Target, the antitoxin VbhA domain-containing protein from Actinomycetes: MAETLDLDKRWPELFAQLDQAQHRAVMQALAASWHEGVQHTREDVENLTDYVRGAIDKDEYRRRAHAAARRGTA

Starting antibody Fv, with heavy (HC) and light (LC) chains each numbered sequentially: VH: EVQLVQSGAEVKKPGESLKISCKGSGYTFTSHNIGWVRQMPGKGLEWMGYIYPGKSKTRYSEKFKVQVTISADKSISTAYLQWSSLKASDTAMYYCARTPIFNGFQSGYDVWGQGTLVTVSS VL: DIVMTQTPLSLSVTPGQPASISCRSSQSVKFQILPESLHWYLQKPGQSPQLLIYEASKRFSGVPDRFSGSGSGTDFTLKISRVEAEDVGVYYCMQDLQYPYTFGQGTKVEIK

Backbone model:
């Protein structure tokens, strides 16, 4: 587990609907990305937790990620 | 145990309609995508499309979009692949397959139906 | 469309010897935080495809440990450390990152 990443403590409401395995999977994915230098916004974490809990599918996750990237460059 | 059981082999003539089925059991049917994959005789695998039964959301490969209709009846945990007018070139094995959820990540196809052989000839 | 290219298309192996199959995608099948959207299937003669490796390197439940997957981005490899008679069939890689989902052409593995 990432020892320096506290996103689940920062936005606990986004993790509230995840079971233990889902919570762990999200934190492992965020930690891997963080080690590559990525800074995650709340929107990024919400998008991922929504995907992992099944609220959106992979296609919608990608669509939201692309939309967020366009906002960041505009 | 998770299973997908498909309807039996079909022999049809060009121009006839056909609807084949894929019944899921052993899991929550509405929570997983069901994909359809074609394998023409002696050839490889081709993805045709999927349905997410929980929201009746479908997606098609452009190659198949006007050729087939994908649907589901969640009350009996069954997905369907349907042609309004078969062609000889539709002769193939058709598989349904389920997308698993590995700790929330939807990846690949973990369970496949046994296949439905469709033969279209005059 | 993402084109998946497998090499070789046919492989004849002495029992007990290793085998290696390459899969190359025309575009990356890694998207941000998501695991690699690259999976390996085996279709034994007369059977439905079965999942061997998911997310490039993760062995599916019940798959023998002689099967392993590696690679990232666009270049992927399936290895069988010691080929057995029940390993014969056609191996396919698949991407499910981007519609339409696409398979490689298949690699037929035979025992000689």
């Amino acid at each position: 587990m990432a020892e320096t990443l506290d996103l689940d403590k920062r936005w606990p409401e986004l993790f509230a609907q995840l079971d233990q395995a889902q919570h762990r999977a999200v934190m492992q994915a965020l930690a891997a990305s963080w080690h590559e230098g990525v800074q995650h916004t709340r929107e990024d974490v919400e998008n991922l937790t929504d995907y992992v809990r099944g609220a959106i599918d992979k296609d919608e996750y990608r669509r939201r990620a692309h939309a967020a990237a366009r906002r960041g460059t505009a | 145990e998770v299973q997908l059981v498909q309807s039996g082999a079909e022999v049809k003539k060009p121009g006839e309609s056909l609807k084949i089925s894929c019944k899921g059991s052993g899991y929550t049917f509405t929570s997983h995508n069901i994909g359809w994959v074609r394998q023409m005789p002696g050839k490889g695998l081709e993805w045709m499309g999927y349905i997410y039964p929980g929201k009746s959301k479908t997606r098609y490969s452009e190659k198949f979009k006007v050729q087939v209709t994908i649907s589901a009846d969640k009350s009996i945990s069954t997905a369907y692949l349907q042609w309004s007018s078969l062609k000889a070139s539709d002769t193939a094995m058709y598989y349904c397959a389920r997308t698993p959820i590995f700790n929330g990540f939807q990846s690949g196809y973990d369970v496949w139906g046994q296949g439905t052989l469709v033969t279209v000839s005059s | 469309d993402i084109v998946m290219t497998q090499t070789p298309l046919s492989l004849s192996v002495t029992p007990g010897q290793p085998a290696s199959i390459s899969c190359r995608s025309s575009q990356s099948v890694k998207f941000q935080i998501l695991p690699e959207s690259l999976h390996w299937y085996l279709q034994k003669p007369g059977q439905s495809p079965q999942l061997l490796i998911y997310e490039a390197s993760k062995r599916f439940s019940g798959v023998p440990d002689r099967f392993s997957g590696s690679g990232s981005g666009t270049d992927f490899t399936l290895k069988i450390s010691r080929v057995e008679a029940e390993d014969v069939g056609v191996y396919y890689c698949m991407q499910d990152l981007q519609y339409p989902y696409t398979f490689g052409q298949g690699t037929k593995v035979e025992i000689k």

Every structure and every effect on binding described here is computed rather than measured.

Problem: In your view, is the LC Leu34→Arg variant a gain or a loss for predicted binding?

Solution: Seemingly a large loss, so the starting design remains the running best. In CDR-L1, Leu34 nestles against target Tyr51, Lys58 and Tyr61, whereas the arginine variant cannot be placed reliably on the target. A positive charge probably sits badly in this largely nonpolar niche beside a lysine.

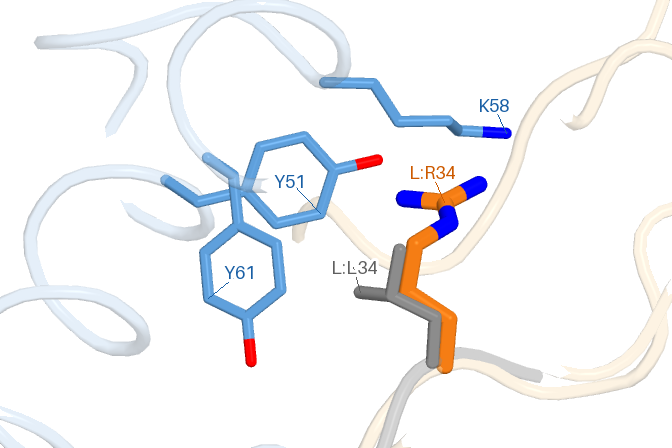
LC Leu34→Arg laid onto the earlier design's pose, with the old side chain gray, the new one orange, and target Tyr51, Lys58 and Tyr61 blue. Here and below, any dashes link polar atoms that lie close in one sampled model; some don't hold up in repeat predictions, and the text doesn't count them.

Problem: Is the HC Lys57→Leu variant predicted to bind more tightly than the running best?

Solution: Yes, more tightly, and it becomes the running best. This CDR-H2 position gives up a salt bridge to target Asp57, which leucine only grazes. HC Tyr50 gains a hydrogen bond to target Asp59, and HC Tyr52 gains one to the backbone of target Gly54. HC Arg59 trades its salt bridge with target Asp59 for packing, and HC Phe105 loses target Val52. The benefit may come from the neighbours resettling.

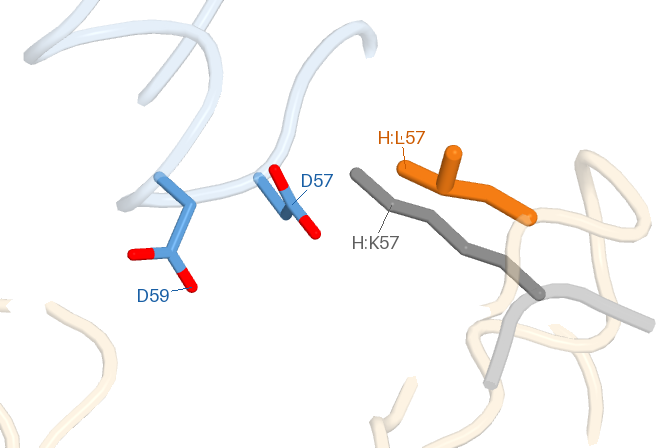
HC Lys57→Leu, with target Asp57 and Asp59.

Problem: With HC Arg59→Asn, is modelled binding tightened or loosened?

Solution: Loosened greatly, by the look of it. The CDR-H2 arginine rests against target Asp59, while asparagine hardly reaches that residue or target Asp57. LC Ile33 also loses contact with target Tyr61. A long, positive side chain likely suits this acidic patch better than a short, neutral one.

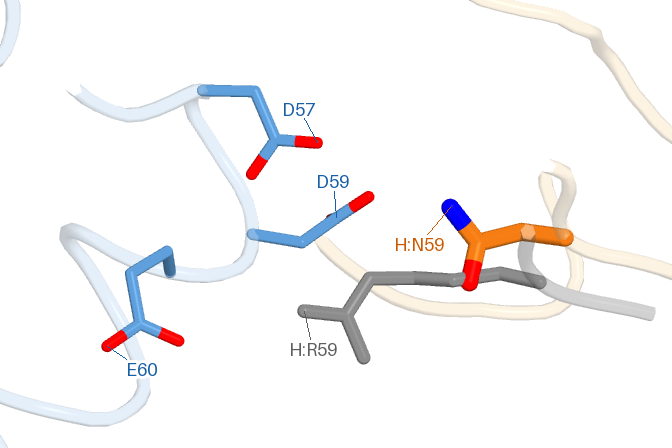
HC Arg59→Asn, with target Asp57, Asp59 and Glu60.

Problem: Would you rate LC Asp96→Gln as positive, negative or null for predicted affinity?

Solution: Strongly negative, most likely. Asp96 in CDR-L3 holds target Lys58 through both a salt bridge and a backbone hydrogen bond. With glutamine, no dependable binding arrangement emerges, which suggests that a neutral amide cannot replace the charge pairing.

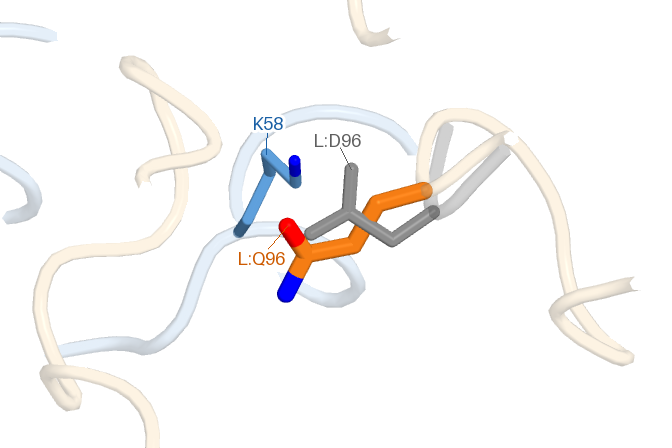
LC Asp96→Gln laid onto the earlier design's pose, with target Lys58.

Problem: Would you call HC Gln106→Lys a gain or a loss for computed binding?

Solution: Seemingly a loss. Gln106 in CDR-H3 lies against target Tyr51 and makes backbone hydrogen bonds to it and to target Lys58. Lysine only brushes them, perhaps repelled by the target's lysine. CDR-H2 also loses contacts with target Gly54 and Asp59, and new ones with target Val52 and Ala55 do not compensate.

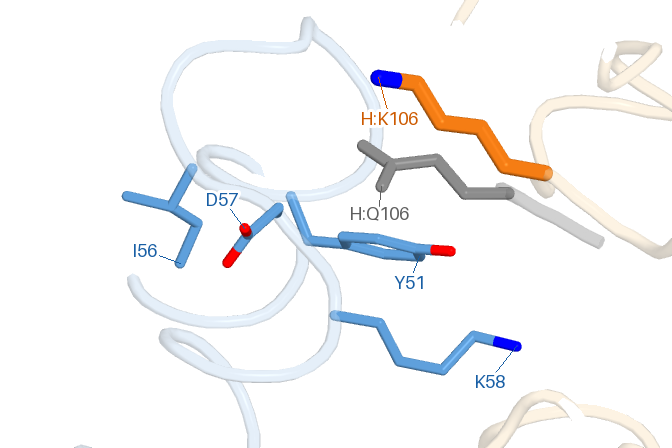
HC Gln106→Lys, with target Tyr51, Ile56, Asp57 and Lys58.

Problem: Is the LC Asp96→Thr variant expected to bind more tightly than the running best?

Solution: No, far less tightly. Threonine cannot reproduce aspartate's salt bridge to target Lys58, and the model finds no trustworthy placement for the variant. A small neutral residue fails as the longer glutamine does, pointing to the negative charge as the important feature.

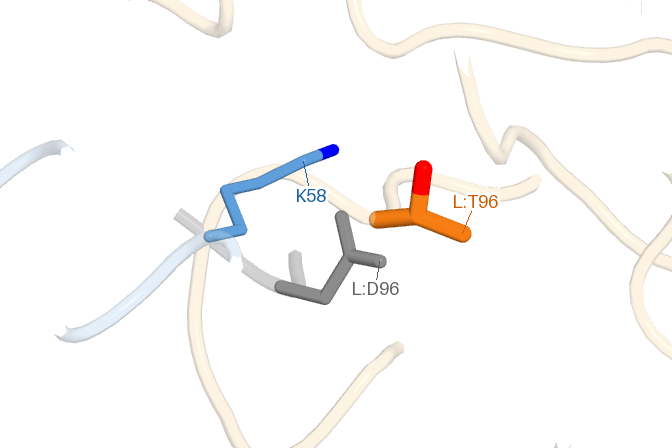
LC Asp96→Thr, with target Lys58.

Problem: Does LC Leu34→Phe tighten or loosen predicted binding?

Solution: It appears to loosen it. Phenylalanine keeps leucine's contacts with target Tyr51 and Tyr61 but drops target Lys58, and neighbouring LC Ile33 comes away from target Leu30 and Tyr61. Nonpolar character alone seems insufficient, since the ring may be too bulky for the space leucine fills.

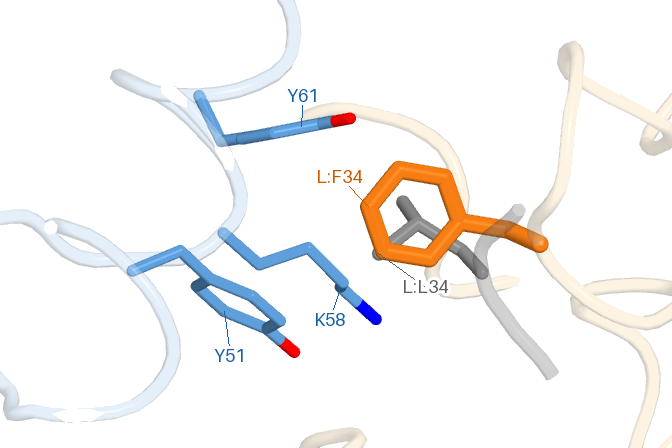
LC Leu34→Phe, with target Tyr51, Lys58 and Tyr61.

Problem: Is HC Gln106→Asn positive, negative or null for modelled affinity?

Solution: Negative, most likely. Asparagine preserves the backbone hydrogen bonds to target Tyr51 and Lys58 but, being one carbon shorter, no longer leans on the tyrosine. LC Tyr101 also loses a hydrogen bond to target Asp59, and LC Ile33 loses target Tyr61. The site appears to prefer a neutral side chain with glutamine's reach.

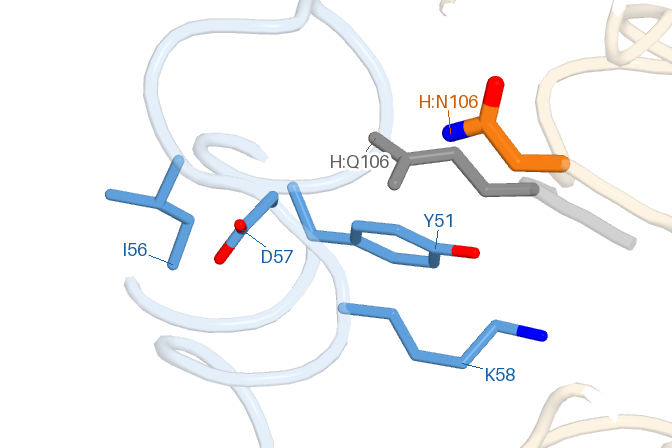
HC Gln106→Asn, with target Tyr51, Ile56, Asp57 and Lys58.

Problem: Is the LC Phe31→Met variant a gain or a loss for predicted binding, in your view?

Solution: Seemingly a loss. Phe31 in CDR-L1 covers target Arg62, Ala65 and His66 along a helix, and methionine misses the histidine. Changes elsewhere are mixed: HC Arg59 regains its salt bridge to target Asp59, for instance, while LC Leu97 leaves target Arg62. A flat ring probably covers this helix better than a flexible chain.

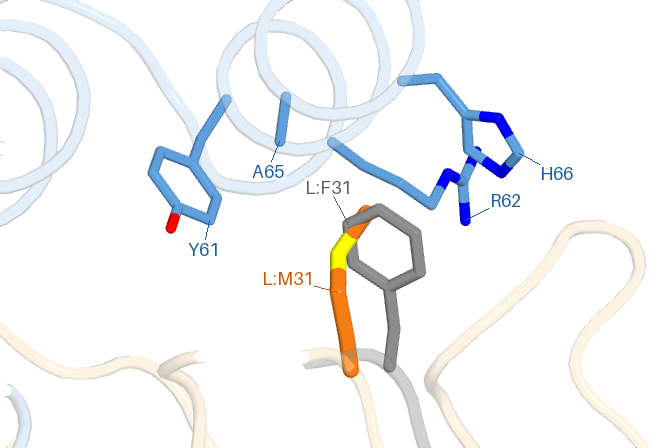
LC Phe31→Met, with target Tyr61, Arg62, Ala65 and His66.

Problem: In the model, does the HC Phe105→Tyr variant bind more tightly than the running best?

Solution: No, much less tightly. Phe105 in CDR-H3 sits against target Ala29, Leu48 and Tyr51, but the tyrosine variant has no convincing fit. The only addition is a hydroxyl, which presumably lacks room or a hydrogen-bonding partner on this hydrophobic surface.

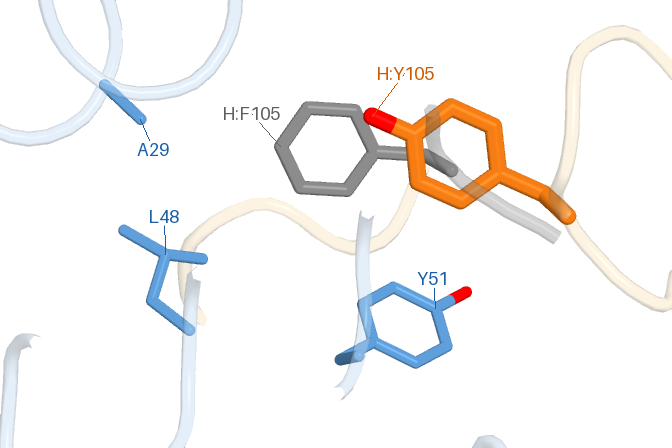
HC Phe105→Tyr, with target Ala29, Leu48 and Tyr51.

Problem: With HC Phe105→Met, is computed binding tightened or loosened?

Solution: Loosened, by the look of it. Methionine still touches target Tyr51 but gives up target Ala29 and Leu48. It has suitable nonpolar chemistry, yet apparently lacks the breadth with which phenylalanine spans these helical residues.

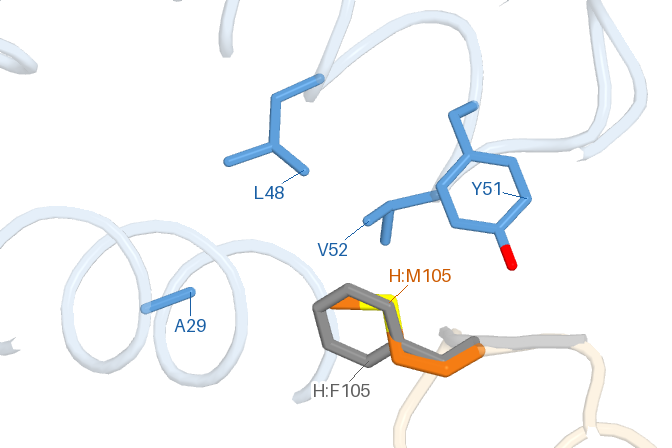
HC Phe105→Met, with target Ala29, Leu48, Tyr51 and Val52.

Problem: How would you rate LC Tyr99→Thr for predicted affinity: positive, negative or null?

Solution: Positive, most likely, and the mutation joins HC Leu57 in the running best. Tyr99 in CDR-L3 simply lies against target Asp59. Threonine keeps that contact and adds a hydrogen bond, although LC Ile33 loses target Tyr61. A hydroxyl held close to the backbone seems better placed to meet the aspartate.

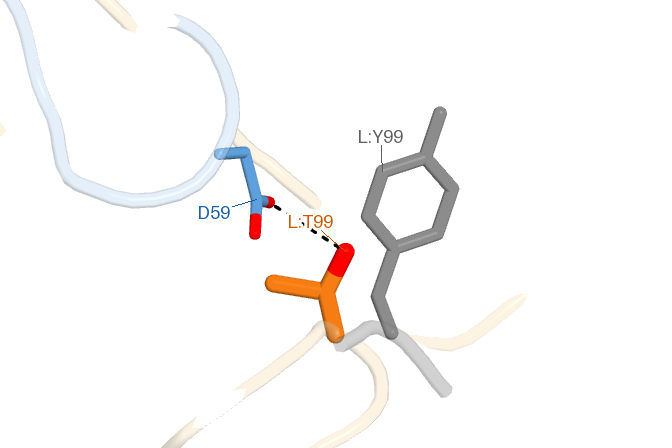
LC Tyr99→Thr, with target Asp59.

Problem: Would you judge LC Phe31→Val a gain or a loss for modelled binding?

Solution: Seemingly a large loss. In the running best, Phe31 touches target Tyr61, Arg62, Ala65 and His66, and valine keeps only Tyr61, probably because it is too short. LC Gln32 picks up target Tyr61 and Ala65, but HC Asn103 loses its hydrogen bond to target Gln28, and HC Arg59 comes near the like charge of target Arg63.

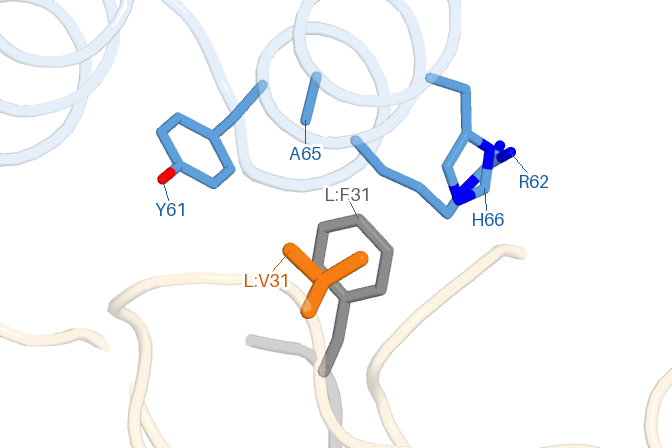
LC Phe31→Val, with target Tyr61, Arg62, Ala65 and His66.

Problem: Is the HC Tyr50→Ile variant predicted to bind more tightly than the running best?

Solution: No, about as tightly, so tyrosine stays. Tyr50 in CDR-H2 hydrogen-bonds to target Asp57, whereas isoleucine makes no lasting contact. HC Asn103 loses its bond to target Gln28, and HC Lys55 gains one to the backbone of target Gly54. The tyrosine's bond appears dispensable or readily offset.

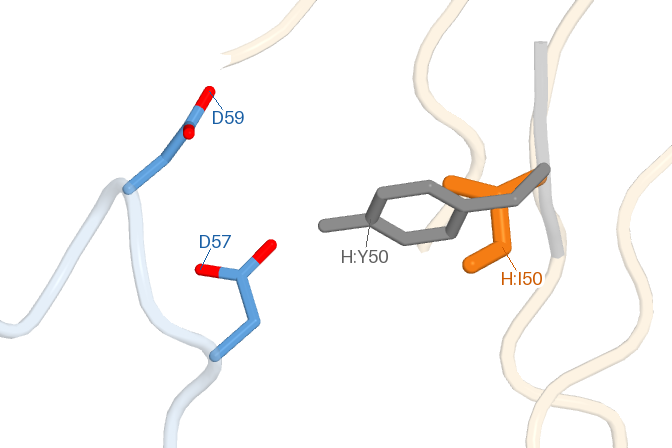
HC Tyr50→Ile, with target Asp57 and Asp59.

Problem: With HC Lys55→Asn, is predicted binding tightened or loosened?

Solution: Tightened, by the look of it, and the mutation is carried into the running best. Lys55 in CDR-H2 rests on target Ala55, while asparagine only skims target Gly54 and Ala55. HC Arg59 also stops packing against target Asp59. These contacts do not explain the improvement.

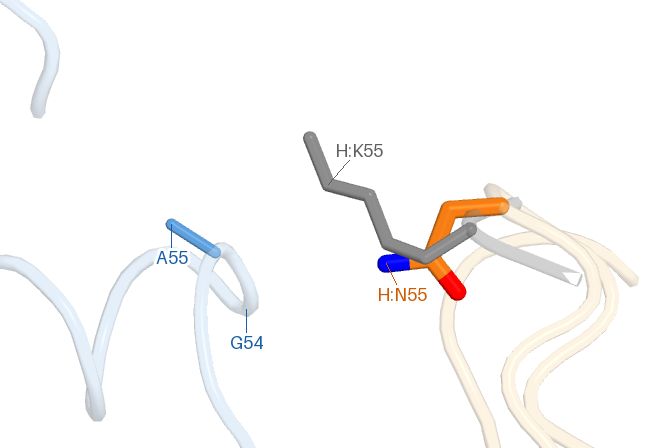
HC Lys55→Asn, with target Gly54 and Ala55.

Problem: Does LC Phe31→Gln rate as positive, negative or null for computed affinity?

Solution: Strongly negative, most likely. The ring's contacts with target Tyr61, Arg62, Ala65 and His66 disappear, and glutamine forms no stable replacement. Despite some heavy-chain gains, LC Ile33 loses target Leu30 and Ser33, and LC Ser37 loses its hydrogen bond to target Lys58. A large nonpolar group here may help seat the whole loop.

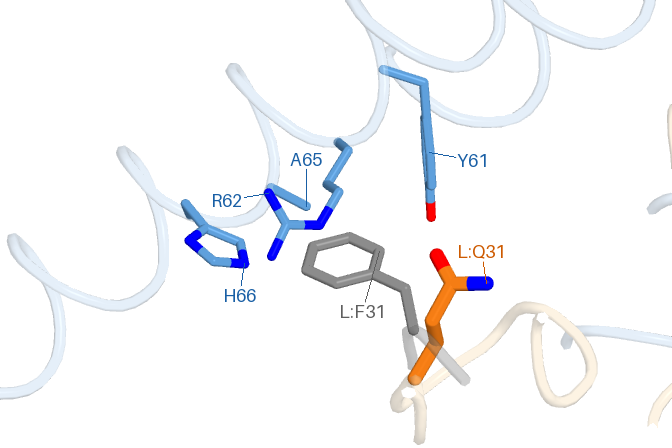
LC Phe31→Gln, with target Tyr61, Arg62, Ala65 and His66.

Problem: Do you see HC Arg59→Phe as a gain or a loss for predicted binding?

Solution: Seemingly a large loss. In the running best, Arg59 forms a salt bridge with target Asp57, whereas phenylalanine finds no steady partner. HC Leu57 also leaves that aspartate and HC Phe105 leaves target Val52, though HC Tyr52 gains target Gly54. Together with the asparagine result, this suggests a need for positive charge that bulk cannot meet.

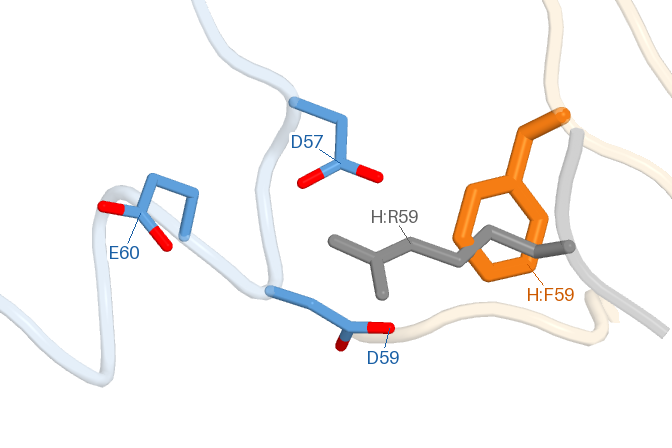
HC Arg59→Phe, with target Asp57, Asp59 and Glu60.

The best design overall carries HC Lys57→Leu, LC Tyr99→Thr and HC Lys55→Asn. It is predicted to bind far better than the start, and its interface is modelled with confidence.

Its sequence: VH: EVQLVQSGAEVKKPGESLKISCKGSGYTFTSHNIGWVRQMPGKGLEWMGYIYPGNSLTRYSEKFKVQVTISADKSISTAYLQWSSLKASDTAMYYCARTPIFNGFQSGYDVWGQGTLVTVSS VL: DIVMTQTPLSLSVTPGQPASISCRSSQSVKFQILPESLHWYLQKPGQSPQLLIYEASKRFSGVPDRFSGSGSGTDFTLKISRVEAEDVGVYYCMQDLQTPYTFGQGTKVEIK

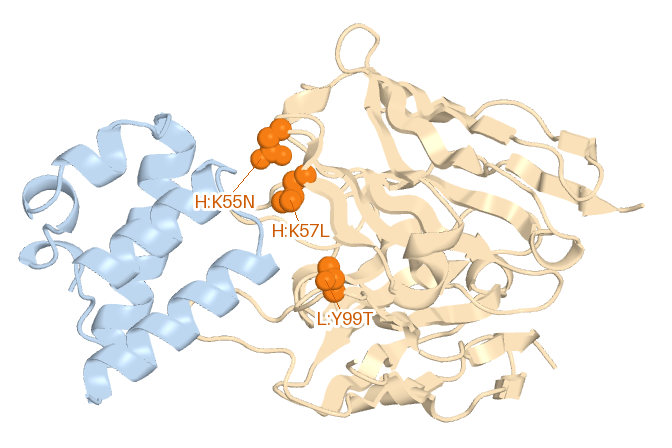
The whole final complex, with the target pale blue, the binder pale orange, and side chains that differ from the start as orange spheres.

Against this target, the predictions favor closely fitted nonpolar side chains on the helices. HC105 wants phenylalanine against target Ala29, Leu48, Tyr51 and Val52, and LC31 wants phenylalanine across target Tyr61, Arg62, Ala65 and His66. Leucine suits LC34, among target Tyr51, Lys58 and Tyr61, with LC Ile33 packing nearby.

They also favor complementary charges, with aspartate at LC96 for target Lys58 and arginine at HC59 beside target Asp57 and Asp59. Threonine at LC99 adds a hydrogen bond to target Asp59. Glutamine is the best residue tried at HC106, although it is not among the final design's main contacts. Positive charge is not helpful everywhere near the acidic patch, since leucine at HC57 and asparagine at HC55 both outperform lysine. HC50 tolerates isoleucine in place of tyrosine.

The predictions disfavor neutralizing LC Asp96 or HC Arg59, placing a positive charge near target Lys58, enlarging LC Leu34, and replacing HC Phe105 or LC Phe31 with a slimmer or more polar side chain.